# Shaping a nanobody against shikimate kinase

An isoleucine in a β-strand of shikimate kinase meets all three binding loops of the starting nanobody: CDR3 pairs with its backbone, while CDR1 and CDR2 rest against it. This enzyme, from the Terrabacteria group, is our target.

Target sequence: MRIYLIGMPGSGKSTIGKKLAEKLNVNYIDLDDFIAERNMMFIEDIINQYGEQVFREKETEALMALTDFHGVVATGGGVVTVKKNKAIMDGVKVYLDTPIDTIKVRLENSFQRPLLKQTSLEELYDKRFLKYQDFADIIISNHDTVTACVERILKAIEVK

Starting nanobody: EVQLVESGGGLVQAGGSLRLFCAASGFTYPPLVAAWLRQAPGKRREWVADIFIGGKTNYADSVKDRFTISRDNAKNTVSLQMNSLKPEDTAIYFCARAAEGVIKSLLKLESGYDYWGQGTQVTVSS

That isoleucine is Ile139. Numbering runs sequentially along each chain, with no antibody scheme. All structures here are modelled, and every effect on binding is a computed judgement of the interface, not a measurement. Each round edits the best design so far, and only improvements are carried forward.

## Round 1: V102I/K104L

This pair is predicted to impair binding. The binder's Val102 pairs backbones with target Ile139, while its Lys104 hydrogen-bonds to the target backbone at Gln133, Asp134, Ala136 and Asp137. Leucine has no side-chain amine to offer, a plausible cost, but the variant has no reliable pose and either edit could be responsible.

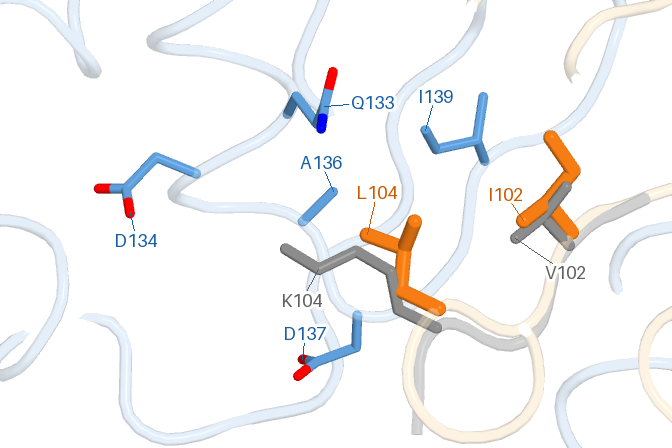
K104L and V102I, with old side chains in gray, new ones in orange, and target Gln133, Asp134, Ala136, Asp137 and Ile139 in blue. Dashes in these pictures mark polar contacts in a single prediction; the text follows the consensus of the predictions, so the two can differ.

## Round 2: G54I/I103Y

Together, these edits are predicted to impair binding severely. In the binder, Gly54 of CDR2 grazes target Phe129 and Gln133, and Ile103 of CDR3 nestles against Ala156 and Val159 on a target helix. Both replacements add bulk, so crowding is possible at either spot, although the variant cannot be placed well enough to tell.

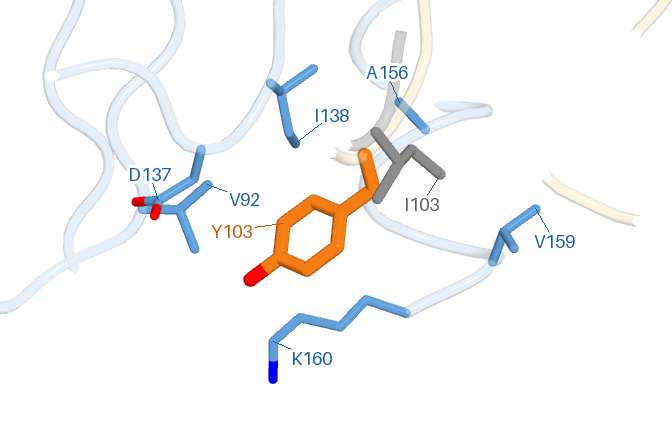
I103Y among target residues including Ile138, Ala156 and Val159.

## Round 3: Y29E/V102L

The prediction is impaired binding. Binder Tyr29, in CDR1, lies against target His143, and glutamate trades its ring for a negative charge. Leucine lengthens binder residue 102, whose backbone pairs with target Ile139. Without a dependable model of the new complex, the effects cannot be separated.

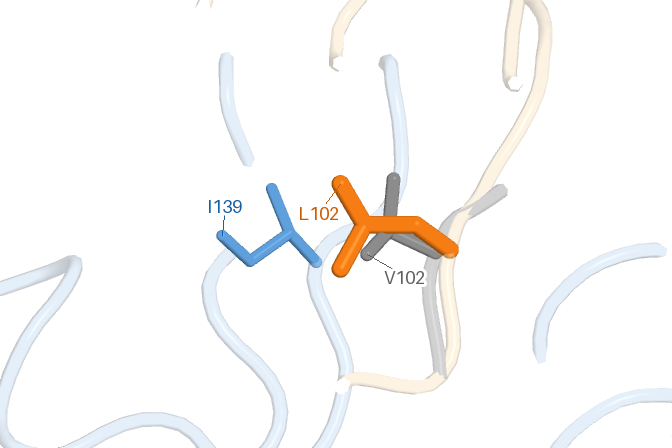
V102L beside target Ile139.

## Round 4: Y29E/K104I

Binding is predicted to be strongly impaired. The binder again gives up the ring that meets target His143, now along with the lysine amine that reaches the target backbone around Gln133. No clear pose emerges. As in round 1, a hydrocarbon at position 104 accompanies a loss, which suggests, without proving, that the amine matters.

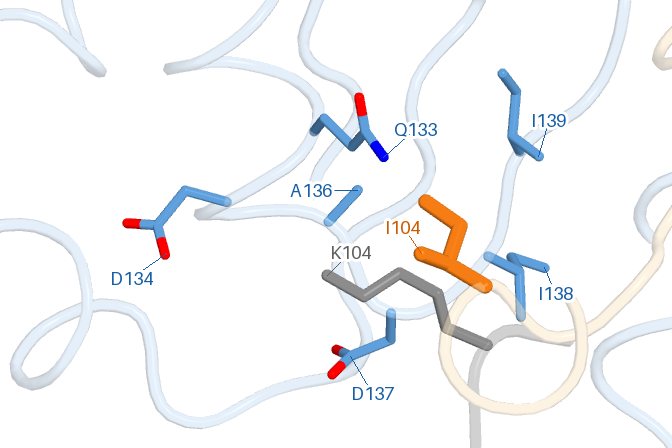
K104I with target Gln133, Asp134 and Ala136 through Ile139.

## Round 5: V102I

On its own, V102I is predicted to impair binding. Isoleucine could in principle make the same backbone hydrogen bond to target Ile139 as valine, yet the nanobody's placement becomes uncertain. The contacts do not explain why. This also means that round 1 cannot be blamed on K104L alone.

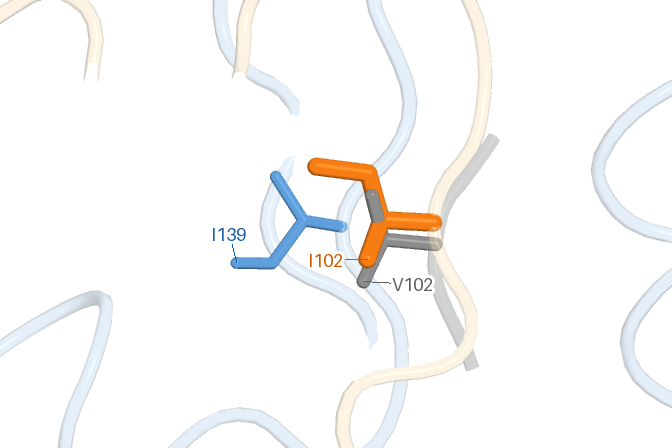
V102I next to target Ile139.

## Round 6: G101P

Proline here is predicted to impair binding. Binder Gly101 only brushes target Ile139 and Ile140, but both its CDR3 neighbours hydrogen-bond to that strand's backbone. Proline restricts backbone angles and may distort the pairing, an inference with no trustworthy pose to confirm it.

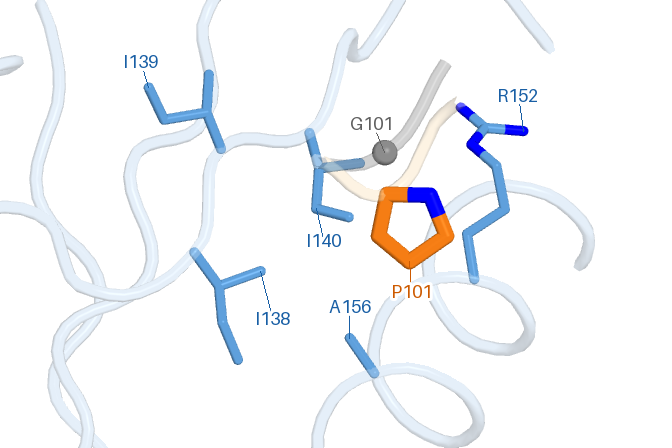
G101P near target Ile138, Ile139, Ile140, Arg152 and Ala156.

## Round 7: Y29T

Predicted binding is essentially unchanged. The binder's tyrosine leans on target His143, whereas the shorter threonine makes no lasting contact with the target. The ring therefore seems dispensable, but removing it gains nothing, and the starting sequence remains the best design so far.

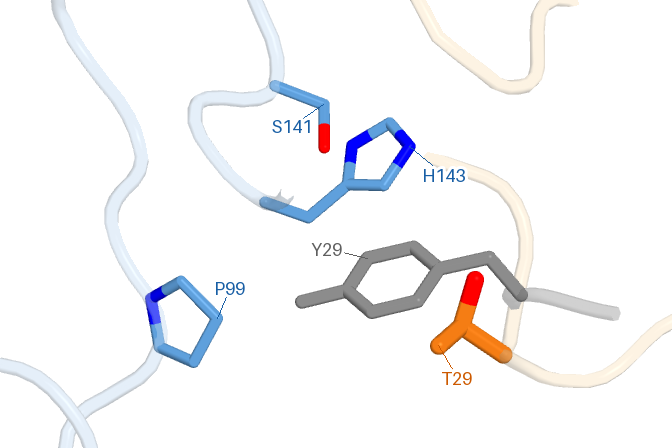
Y29T with target Pro99, Ser141 and His143.

## Round 8: A99E/G101V

This CDR3 pair is predicted to improve binding greatly. Where glycine hardly reached the target, binder Val101 now packs against target Ile140 and Arg152. Binder Glu99 just grazes target Ser141, replacing an alanine with no stable contact, and the neighbouring Glu100 gains a hydrogen bond to target His143.

Valine favors an extended backbone and adds nonpolar surface, so it plausibly suits this strand, though neither edit is tested alone. Both are carried forward.

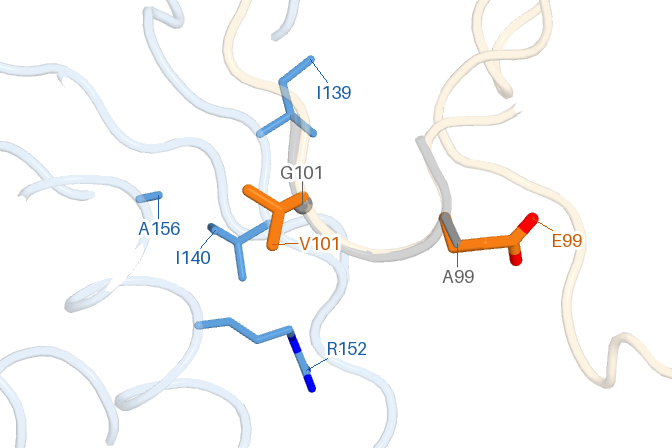
G101V and A99E, shown with target Ile139, Ile140, Arg152 and Ala156.

## Round 9: K56I

The edit leaves predicted binding about where it was. Lys56 in the binder's CDR2 rests on target Leu130; isoleucine keeps that contact and also reaches Gln133. The lysine's hydrocarbon stem may already supply the useful packing on this helix, and Lys56 stays.

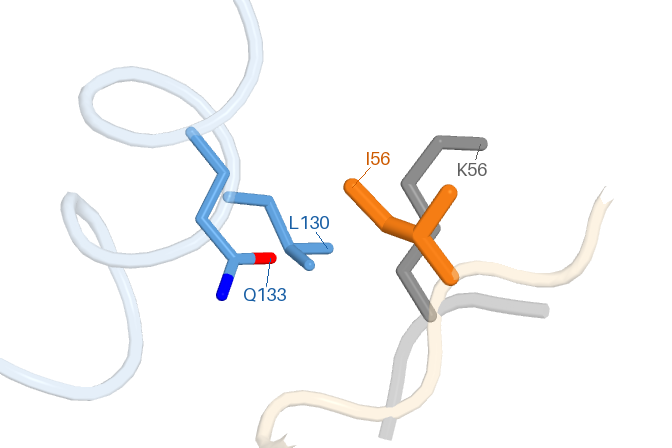
K56I beside target Leu130 and Gln133.

## Round 10: G54R/V102I

No appreciable change in binding is predicted. Unlike the glycine it replaces, binder Arg54 hydrogen-bonds to target Tyr125 and lies against Tyr125 and Phe129. Binder Ile102 retains both the backbone bond and the packing that valine now has with target Ile139. The arginine might offset a cost of V102I, or V102I might be harmless in this background. Neither edit is kept.

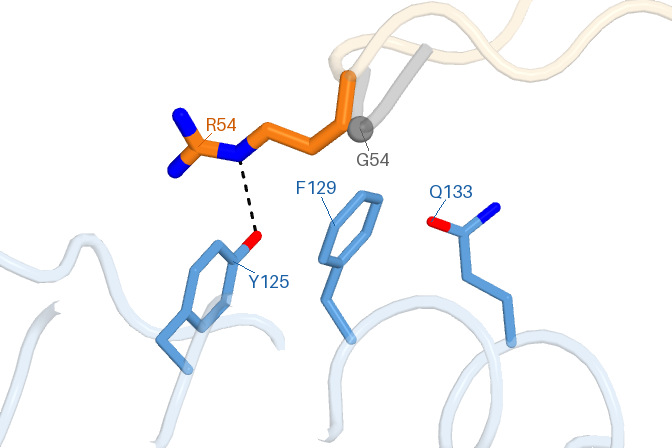
G54R with target Tyr125, Phe129 and Gln133.

## Round 11: E100Y

E100Y is predicted to impair binding sharply. Binder Glu100 pairs backbones with target Ser141, hydrogen-bonds to His143 and forms a salt bridge with Arg152, packing against each. Tyrosine removes the charge and adds a bulky ring, and no convincing pose remains. The glutamate's interactions appear to outweigh any repulsion from nearby target Asp144.

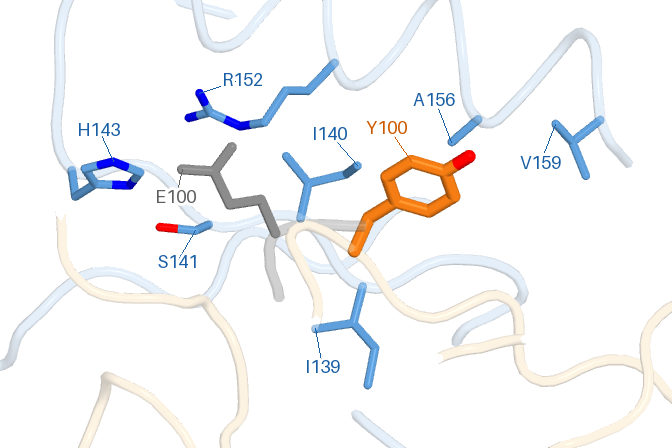
E100Y among target residues including Ser141, His143 and Arg152.

## Round 12: Y29R

Arginine at binder position 29 is predicted to improve binding. It sits against target His143 just as tyrosine does, so the contacts offer no clear reason. A positive charge may suit the acidic groups in this region, but no new salt bridge appears. Arg29 joins the best design so far.

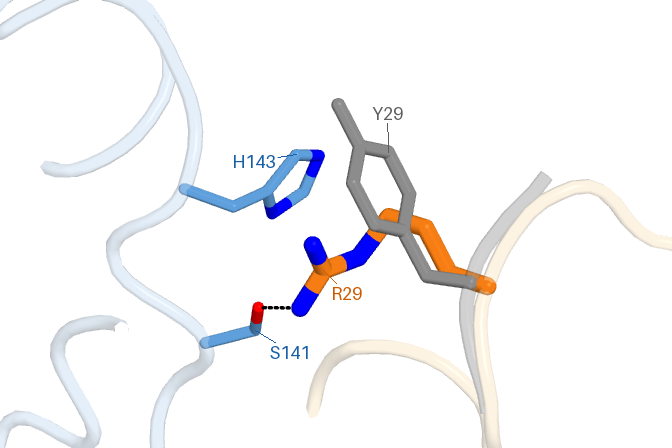
Y29R near target Ser141 and His143.

## Round 13: E100N/V102Y

These edits are predicted to impair binding. Binder Asn100 keeps the backbone bond to target Ser141 and still touches Arg152, but loses the salt bridge and the His143 contacts. Binder Tyr102 preserves valine's contacts with target Ile139, and binder Lys56 gains packing on target Phe129. The missing carboxylate is a likely cause, consistent with round 11, though the tyrosine may contribute.

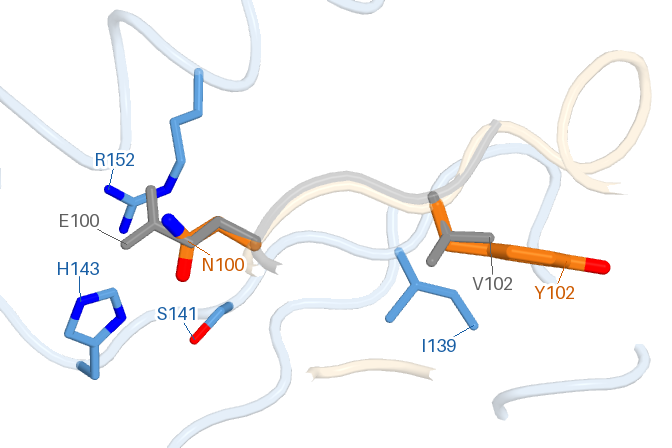
E100N and V102Y with target Ile139, Ser141, His143 and Arg152.

## Round 14: R29Y/K104Y

A large impairment of binding is predicted. The binder's restored Tyr29 fails to hold arginine's contact with target His143. Its Tyr104 still bonds to the backbone of target Gln133 and Asp137, but no longer to Asp134 or Ala136.

The ring adds packing on target Ala136, Asp137 and Ile139, and binder Leu106 now meets target Val159. Such packing seems a poor substitute for lysine's hydrogen bonds, although undoing Y29R probably costs something too.

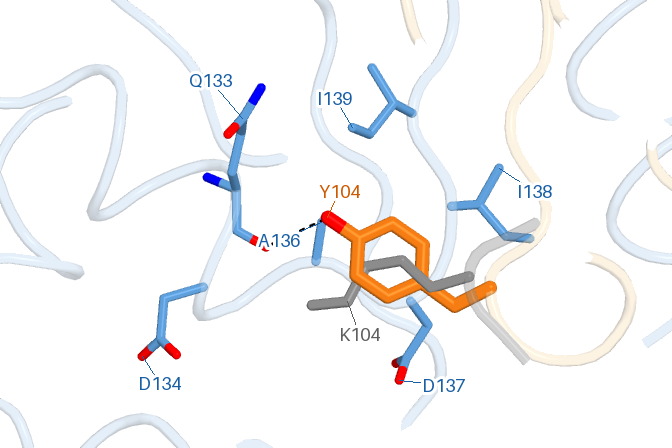
K104Y alongside target Gln133, Asp134 and Ala136 through Ile139.

## Round 15: K56D/V102I

The combination is predicted to impair binding. Binder Asp56 only skims target Leu130 and Gln133, giving up lysine's packing on Leu130. Binder Ile102 contacts target Ile139 as valine does, while the binder's Glu100 loses its packing on target Ser141. A short, charged side chain may cover leucine less well than lysine or isoleucine, but round 5 makes V102I a suspect too.

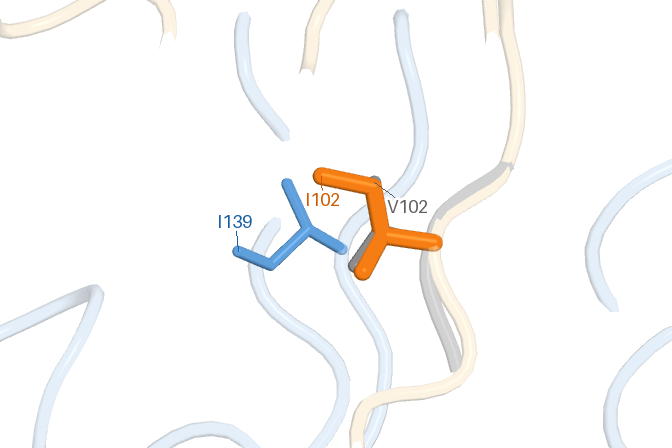
V102I shown with target Ile139.

## Round 16: L32T/I53R

The combination is predicted to improve binding. In CDR2, binder Ile53 only lies against target Phe129. Arg53 keeps that contact and adds a salt bridge to target Asp97, a hydrogen bond to Tyr125 and, through its own backbone, another to Gln133. In CDR1, binder Leu32 touches target Asp97 and Ile139 through Ser141, whereas Thr32 touches only Ile139. Binder Val102 also loses its packing on that isoleucine.

Arginine suits a patch where an acid adjoins aromatic rings, and the smaller threonine may make room for it near Asp97. Their separate contributions are unknown, and both are carried forward.

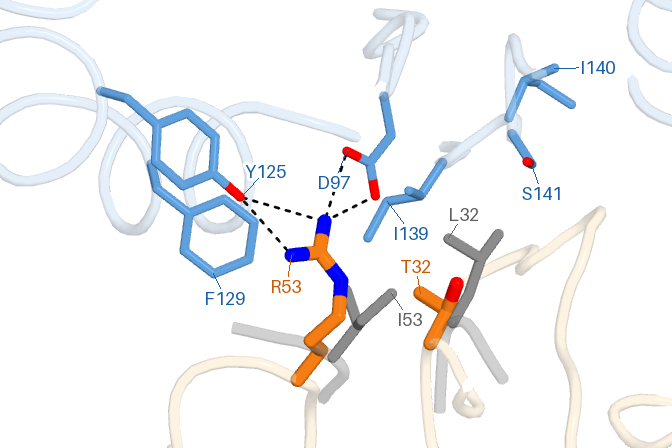
I53R and L32T with target Asp97, Tyr125, Phe129 and Ile139 through Ser141.

## Round 17: G54Y

Tyrosine at this position is predicted to impair binding. Binder Gly54 lightly touches target Phe129 and Leu130, while Tyr54 hydrogen-bonds to Tyr125 and packs against Tyr125 and Phe129. However, binder Arg53 loses its packing on target Phe129 and its backbone bond to Gln133. The new ring seems to compete with its neighbour for the same surface.

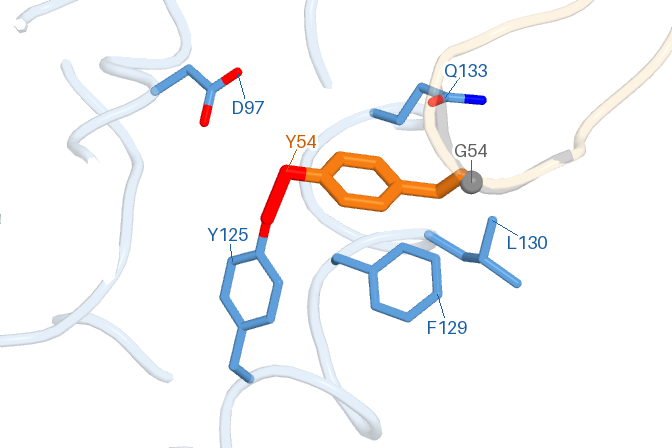
G54Y near target Asp97, Tyr125, Phe129, Leu130 and Gln133.

## Round 18: V102E/I103Y

Binding is predicted to be badly impaired. Glutamate puts a charge where binder Val102 pairs with the nonpolar target Ile139, and tyrosine enlarges the residue resting on target Ala156 and Val159. The variant has no reliable pose, so either mismatch is conjecture, though I103Y also accompanies the large loss in round 2.

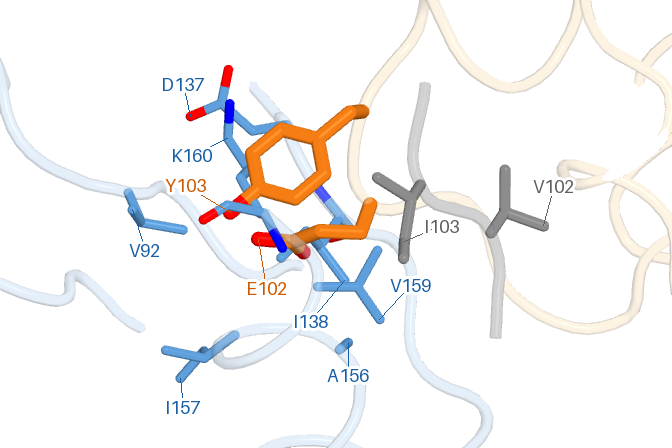
I103Y and V102E laid onto the earlier design's pose, with target residues including Ile138, Ala156 and Val159.

## The resulting design

The best design overall comes from round 16. It carries Y29R/L32T/I53R/A99E/G101V, has a confidently modelled interface, and is predicted to bind far better than the starting nanobody.

Final sequence: EVQLVESGGGLVQAGGSLRLFCAASGFTRPPTVAAWLRQAPGKRREWVADIFRGGKTNYADSVKDRFTISRDNAKNTVSLQMNSLKPEDTAIYFCARAEEVVIKSLLKLESGYDYWGQGTQVTVSS

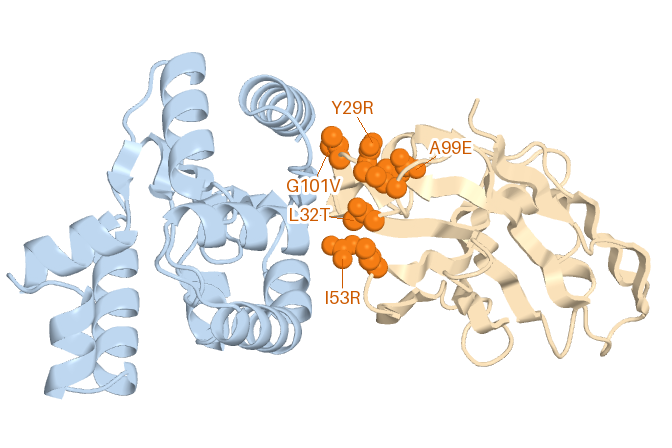
The whole final complex, with the target in pale blue, the binder in pale orange and side chains that differ from the start as orange spheres.

## What this target wants from a binder

The predictions favor a CDR3 whose backbone pairs with target Ser141, Ile139 and Asp137 through binder positions 100, 102 and 104. Along that stretch, they favor glutamate at 100 for target Arg152 and His143, valine at 101 against Ile140 (introduced together with binder Glu99), valine at 102, isoleucine at 103 against Ala156 and Val159, and lysine at 104 to donate hydrogen bonds to the target backbone.

Around this core, the favored binder has arginine at 29 beside target His143, and arginine at 53, paired with a small threonine at 32, to engage target Asp97, Tyr125 and Phe129. Binder Phe52, never edited, covers target Gln133 and Ile139. Position 56 accepts lysine or isoleucine, both of which offer hydrocarbon to target Leu130.

The predictions argue against proline at binder position 101, losing the carboxylate at 100, and tyrosine at 54 next to Arg53. Mostly on the evidence of paired edits, they also discourage enlarging or charging residue 102, placing tyrosine at 103 or aspartate at 56, and replacing Lys104 with an aliphatic or aromatic residue. They favor added packing only where the existing hydrogen bonds and salt bridges survive.